An antibody Fv against a carboxymuconolactone decarboxylase-like protein

The surface covered by the binder comprised the end of one helix, a short loop and the start of the next helix, together with the nearby C-terminal stretch of the chain. It belonged to a carboxymuconolactone decarboxylase-like domain-containing protein from the Terrabacteria group. All structures were modelled, and effects on binding were judged by a computed score rather than measured.

Target sequence: MTDRTPADAIRDRYRTTLGTVPQGVEDRLQLAGHLGRLPTEEALAALRHIVLTDNPLGPRIQQLVHFGQLLALNHPTPARIHARGALHTGATFTDLIGVTETALITAGVPAYALGTEIVAELVAAERT

Starting design: VH: QITLKESGPTLVKPTQTLTLTCTVSGFNYTYPFDHWIRQPPGKALEWLGVIFSIGTTEYNAAFMSRLTITKDNSKNQVVLTMNNMDPVDTATYYCARGTVYIPYLLYWGQGTLVTVSS VL: DIQMTQSPSSLSASVGDRVTITCKASQDINNRLAWYQQKPGKAPKLLIYDATTRNTGVPDRFSGSGYGTDFTFTISSLQPEDIATYFCQQAYDLVWTFGQGTKLEIK

Computed backbone of the complex, before any changes:
Amino acid sequence: MTDRTPADAIRDRYRTTLGTVPQGVEDRLQLAGHLGRLPTEEALAALRHIVLTDNPLGPRIQQLVHFGQLLALNHPTPARIHARGALHTGATFTDLIGVTETALITAGVPAYALGTEIVAELVAAERT
Amino acid sequence: QITLKESGPTLVKPTQTLTLTCTVSGFNYTYPFDHWIRQPPGKALEWLGVIFSIGTTEYNAAFMSRLTITKDNSKNQVVLTMNNMDPVDTATYYCARGTVYIPYLLYWGQGTLVTVSS
Amino acid sequence: DIQMTQSPSSLSASVGDRVTITCKASQDINNRLAWYQQKPGKAPKLLIYDATTRNTGVPDRFSGSGYGTDFTFTISSLQPEDIATYFCQQAYDLVWTFGQGTKLEIK
Repeated sequence: MTDRTPADAIRDRYRTTLGTVPQGVEDRLQLAGHLGRLPTEEALAALRHIVLTDNPLGPRIQQLVHFGQLLALNHPTPARIHARGALHTGATFTDLIGVTETALITAGVPAYALGTEIVAELVAAERT
Repeated sequence: QITLKESGPTLVKPTQTLTLTCTVSGFNYTYPFDHWIRQPPGKALEWLGVIFSIGTTEYNAAFMSRLTITKDNSKNQVVLTMNNMDPVDTATYYCARGTVYIPYLLYWGQGTLVTVSS
Repeated sequence: DIQMTQSPSSLSASVGDRVTITCKASQDINNRLAWYQQKPGKAPKLLIYDATTRNTGVPDRFSGSGYGTDFTFTISSLQPEDIATYFCQQAYDLVWTFGQGTKLEIK
């Protein structure tokens, strides 16, 4: 039996909201633990919990907003995470394409191309 | 290709709790939308609620005070629990599945009769 | 909740006839509408989704049209095996609702 660390509580919160602990979060938690800076990570995790679970948009729409924002910001790894998060909370491929098309207007062809790449990956991974 | 099957049929006394299990076999979708629907004899279909792959739910407001949908991914099961059953709840209960590609009631179980009587 | 008003409630037609069933939503639901066929003692079967798209394996005599609030389901040439109750269903908001159904009989 391993003892739980303060970082384990933080990992649990990410699993609850994202279904996983992203590698960037894991790397950040290890660094914070080593340098004695976990209180910042605890505060961030608590804030994320409130915003992501009490949000008046609900989890499906909030994930779609995240996906669109990350497409526009050209952050491929988080965009993939939130596209999957949207599907996990009731969004459809048509919803993801709608967000991708909206990002074309907002942020141009690079955001659109990233979105279509992500949706194509998810379609290929899902059996029919 | 995929099969849904409800447990039952079930006889329940008024005020008791109904539990129905939908067992899904065949293709394992990553992002299933799993629904419960009921149909009182000779009447329209009533949508009860949906559960998504990560366990979040949406319920029909008319039933949400006494309705819970849960899932056990290790057993490929979706469970309906409805408290405080009344004779008006007598109906055929269906589980059904939508997909992220076709988010309607694409696959249906055969249905199970639930009778609520003294 | 979005109310779905289906008409007629019942219909008798002859083999070969064109059959039309309508469904009206209490508010704009875009194209988020499905049509189901339910034969006695059986589970419903999805025929049409997104108002106009036939599900795989559904004969081309079945069609749907409409957008917004007014939707139509058509059987272009009625066959004996089409005896069933037909339901529309909106999937626009969080709470899904069905029409009351149309019972179709052969004369």

Numbering ran sequentially along each chain, not by an antibody scheme. Binder residues are marked VH or VL, and unmarked residues belong to the target. In the starting model, the three VH loops gathered around the target segment from Leu87 to Phe93, while CDR-H1 also reached Glu126 and Arg127. Each variant was made from, and compared with, the best design so far, called the working design.

The first variant changed VH Tyr101 to Arg in CDR-H3, where the tyrosine had rested against Phe93. The swap was predicted to improve binding and was carried forward. Arginine kept the Phe93 contact and formed a salt bridge with Glu126, although VH Thr30 lost its hydrogen bonds to that glutamate. Its long, positively tipped side chain probably suited a site where an aromatic ring lay near an acid.

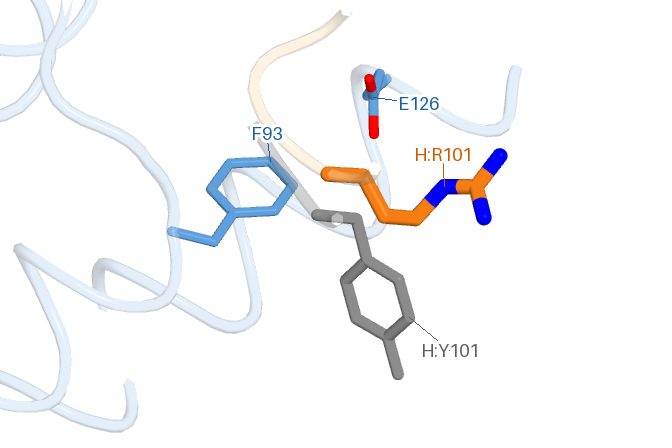
VH Tyr101 to Arg beside Phe93 and Glu126, with the old side chain in gray, the new one in orange and target residues in blue. Only one of the repeated predictions is pictured each time, with dashes for its possible hydrogen bonds; the text follows the consensus of the predictions, so the two can differ.

In CDR-L3, VL Leu94 to Tyr replaced a residue that had no persistent contact with the target. The calculation favored this variant, and it became the working design. The tyrosine made no persistent contact either, so the contacts did not explain the gain.

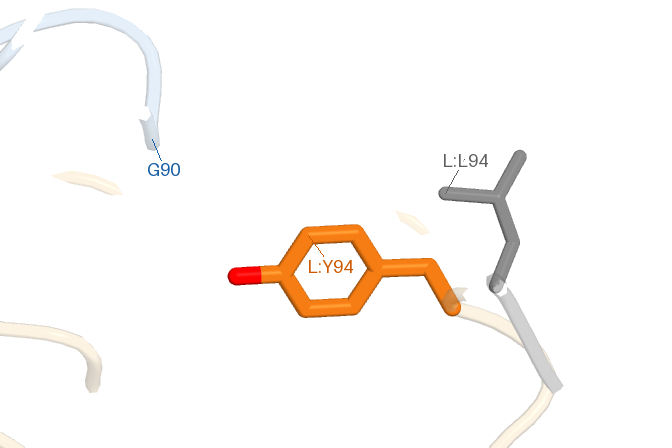
VL Leu94 to Tyr, shown with target Gly90.

VH Tyr31 to Gln altered a CDR-H1 residue that lay against Arg84, Leu87 and His88 on the target helix. The variant was far inferior by the score. The model could not place it reliably on the target, so no new contacts could be read. Presumably a flexible amide could not cover the helix face as the broad ring had.

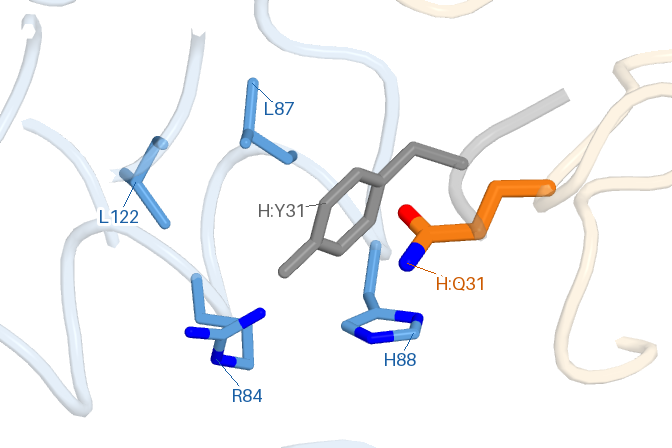
VH Tyr31 to Gln, with target Arg84, Leu87, His88 and Leu122.

The next swap was VH Phe52 to Ser in CDR-H2, where the ring had covered Thr89 and Gly90. It was predicted to destabilize the complex greatly, and no dependable binding arrangement emerged. Glycine leaves its backbone open to a flat neighbor, and serine was probably too small and polar to take that role.

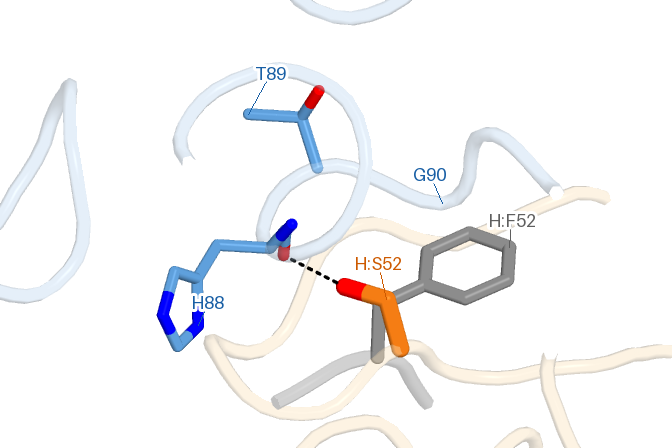
VH Phe52 to Ser, with target His88, Thr89 and Gly90.

VH Phe33 to Glu changed a CDR-H1 ring that touched Gly90 and Thr92 in the target's short loop. This was computed to be highly unfavorable, and the position of the Fv became uncertain. A likely cost was drawing a carboxylate out of water against a loop with no positive side chain to balance it.

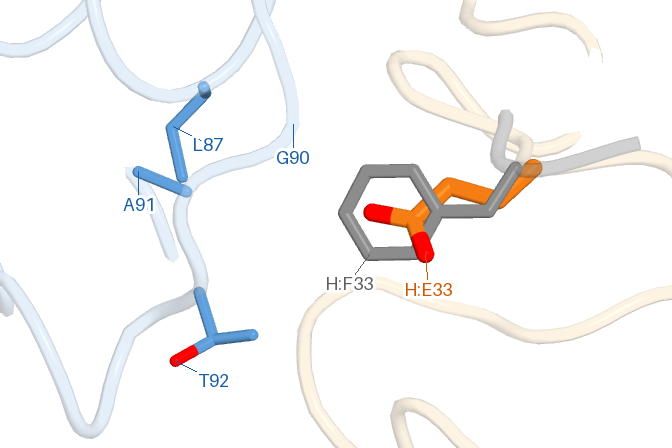
VH Phe33 to Glu, with target Leu87, Gly90, Ala91 and Thr92.

In CDR-H2, VH Ser53 to Val replaced a residue that hydrogen-bonded to both the backbone and the side chain of His88. The calculation strongly disfavored it. Valine still touched the histidine but formed neither bond, which suggested that the small hydroxyl supplied something nonpolar contact could not.

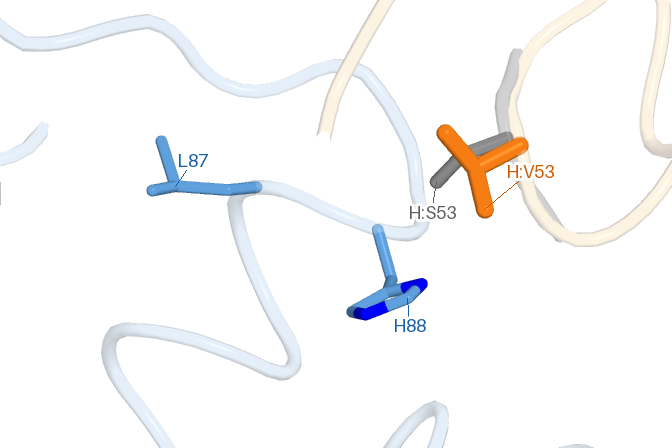
VH Ser53 to Val, with target Leu87 and His88.

One variant combined VH Tyr31 to Asp with VH Ser53 to Tyr. The original tyrosine had contacted Arg84, Leu87 and His88, and the serine had hydrogen-bonded to His88. The pair was predicted to impair binding severely and gave no trustworthy model of the complex. Lost ring contact and crowding near His88 were both plausible causes, but their shares could not be separated.

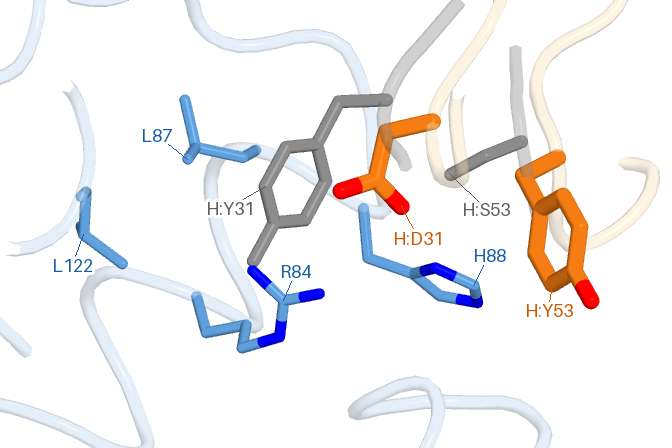
VH Tyr31 to Asp and VH Ser53 to Tyr, with target Arg84, Leu87, His88 and Leu122.

VH Phe33 to Ser returned to the ring lying over Gly90 and Thr92. This variant was inferior to the working design by the score. Serine made no lasting target contact, so removing the ring appeared costly even without the charge that glutamate had brought.

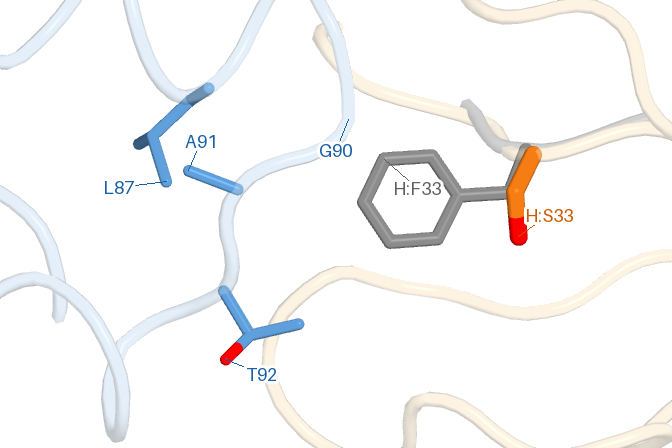
VH Phe33 to Ser, with target Leu87, Gly90, Ala91 and Thr92.

VH Tyr31 to Trp was then paired with VH Phe52 to Ser, changing the ring on Arg84, Leu87 and His88 and the ring on Thr89 and Gly90. The combination was computed to be very unfavorable, and the Fv could not be positioned with confidence. Because the serine swap had caused a large loss by itself, the result said little about tryptophan.

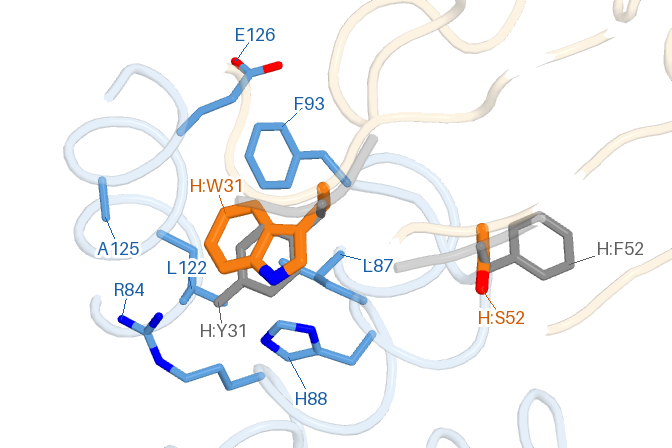
VH Tyr31 to Trp and VH Phe52 to Ser, with target residues including Arg84, Leu87, His88 and Phe93.

Another variant joined VH Phe27 to Ser with VH Phe33 to Tyr, both in CDR-H1. The former ring had touched Thr128, and the latter Gly90 and Thr92. Together the swaps were predicted to destabilize the complex markedly. The serine had no regular target contact, whereas the tyrosine kept both contacts and added hydrogen bonds to the backbone of Gly90 and Ala91. The lost contact with the target's tail or the cost of burying a hydroxyl might have outweighed those bonds, but neither swap was tested alone.

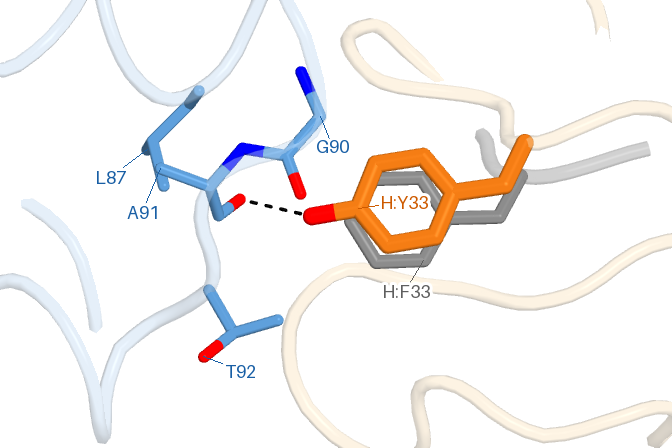
VH Phe33 to Tyr, with target Leu87, Gly90, Ala91 and Thr92.

VH Thr56 to Gln in CDR-H2 came with VH Val100 to Leu in CDR-H3. The threonine had only grazed Pro59 and Thr89, while the valine had sat against Leu87 and Phe93 and shared a main-chain hydrogen bond with Phe93. The calculation heavily disfavored the variant, which adopted no reliable orientation on the target. Leucine may have been too long for the valine's place, although glutamine could also have contributed.

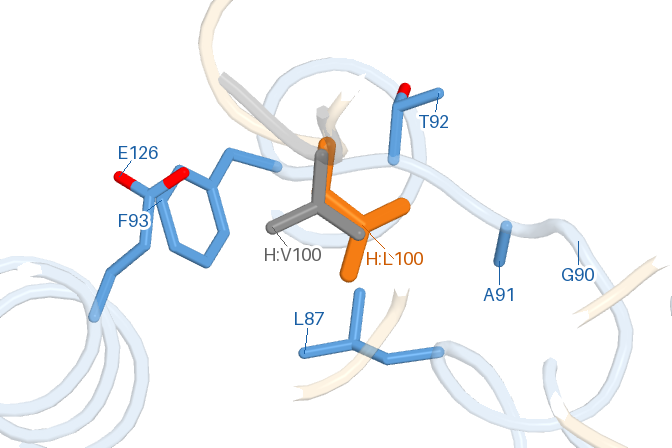
VH Val100 to Leu, with the variant laid onto the earlier design's pose beside target Leu87, Gly90, Ala91, Thr92, Phe93 and Glu126.

The same positions were next changed by VH Thr56 to Asn and VH Val100 to Pro, again replacing the threonine near Pro59 and Thr89 and the valine on Leu87 and Phe93. This variant was superior by the score, and both swaps entered the working design. Asparagine lay against Thr89 and hydrogen-bonded to its backbone. Proline preserved the valine's contacts, including the main-chain bond, and also reached Thr92, which VH Phe33 no longer touched. In CDR-H1, VH Asn28 and VH Thr30 gained main-chain bonds with Thr128 and Glu126 respectively, and VH Tyr29 met Arg127. Proline may have steadied CDR-H3 while the short amide secured the helix end, but neither could be credited alone.

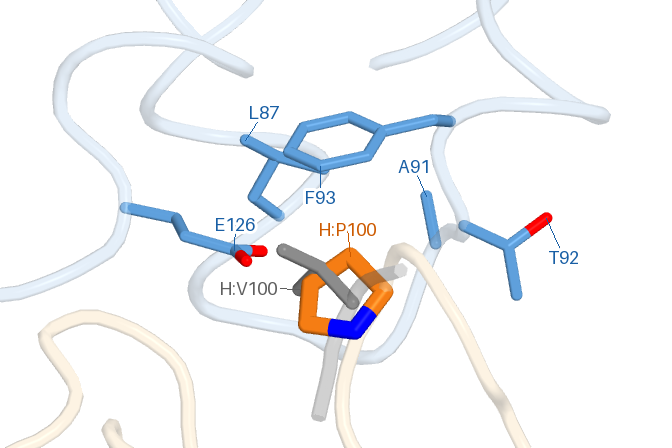
VH Val100 to Pro, with target Leu87, Ala91, Thr92, Phe93 and Glu126.

On this background, VH Thr30 to Lys was combined with VH Tyr31 to Leu. The threonine had made the main-chain bond with Glu126, and the tyrosine had covered Arg84, Leu87 and His88. The pair was predicted to impair binding. Lysine found no stable partner, and leucine kept Leu87 and His88 but not Arg84. VH Asn28 and VH Tyr29 lost their hold on the tail, and VH Ser53 traded a hydrogen bond to the His88 backbone for simple contact. A new salt bridge between VH Glu58 and the target's Arg60 apparently did not make up for the looser fit of CDR-H1.

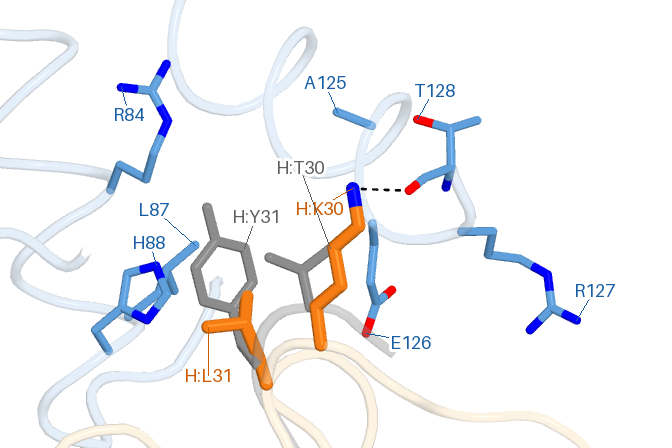
VH Tyr31 to Leu and VH Thr30 to Lys, with target Arg84, Leu87, His88 and Ala125 through Thr128.

VH Pro100 to Leu replaced the residue that touched Leu87, Thr92 and Phe93 and bonded to the Phe93 backbone. The swap was computed to be strongly unfavorable. Leucine contacted Leu87, Phe93 and Glu126, but the main-chain bond disappeared and the Thr92 contact passed back to VH Phe33. The tail contacts of VH Asn28, VH Tyr29 and VH Thr30 were also lost. The longer side chain seemed to disturb how the Fv sat on the target.

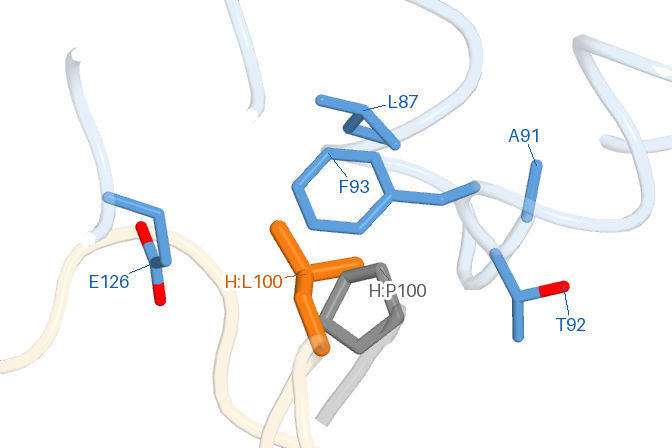
VH Pro100 to Leu, with target Leu87, Ala91, Thr92, Phe93 and Glu126.

VH Phe33 to His and VH Pro100 to Met together changed the ring on Gly90 and the proline on Leu87, Thr92 and Phe93. By the score, the result was far inferior. Histidine stayed on Gly90 and hydrogen-bonded to its backbone, as did VL Tyr94, which also reached Arg60. Methionine kept the main-chain bond with Phe93 but, like leucine, touched Glu126 instead of Thr92. VH Arg101 lost its close packing against Glu126, and VH Ser53 its bond to the His88 backbone. Crowding by methionine would fit the leucine results, although the histidine's part remained unresolved.

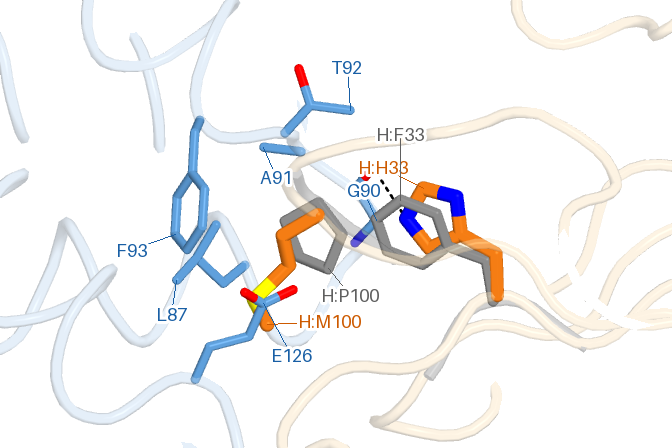
VH Pro100 to Met and VH Phe33 to His, with target Leu87, Gly90, Ala91, Thr92, Phe93 and Glu126.

The best design of the series therefore carried VH Tyr101 to Arg, VL Leu94 to Tyr, VH Thr56 to Asn and VH Val100 to Pro. It was far superior to the start by the score, and its interface was predicted with moderate confidence.

Final design: VH: QITLKESGPTLVKPTQTLTLTCTVSGFNYTYPFDHWIRQPPGKALEWLGVIFSIGNTEYNAAFMSRLTITKDNSKNQVVLTMNNMDPVDTATYYCARGTPRIPYLLYWGQGTLVTVSS VL: DIQMTQSPSSLSASVGDRVTITCKASQDINNRLAWYQQKPGKAPKLLIYDATTRNTGVPDRFSGSGYGTDFTFTISSLQPEDIATYFCQQAYDYVWTFGQGTKLEIK

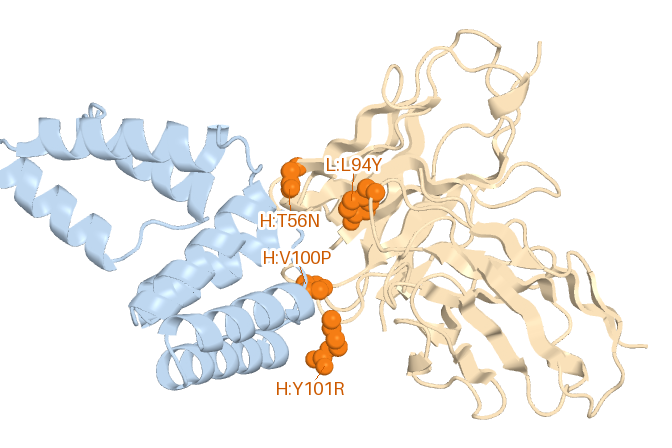
The whole final complex, with the target in pale blue, the binder in pale orange and the side chains that differ from the start as orange spheres.

Against this target, the predictions favored aromatic rings over the helix end and short loop: VH Tyr31 on Arg84, Leu87 and His88, VH Phe52 on Thr89 and Gly90, and VH Phe33 on Gly90. Beside them they favored small hydrogen-bonding residues, VH Ser53 for His88 and VH Asn56 for Thr89, the latter supported only together with VH Pro100. In CDR-H3 they preferred that compact proline against Phe93, followed by the long, positive VH Arg101 reaching Glu126. VL Tyr94 was preferred for no evident reason. The predictions argued against trading the rings for small or polar side chains, replacing the hydroxyl at VH 53 with a nonpolar group, lengthening the side chain at VH 100, or loosening CDR-H1 from the target's tail, even when new hydrogen bonds appeared elsewhere.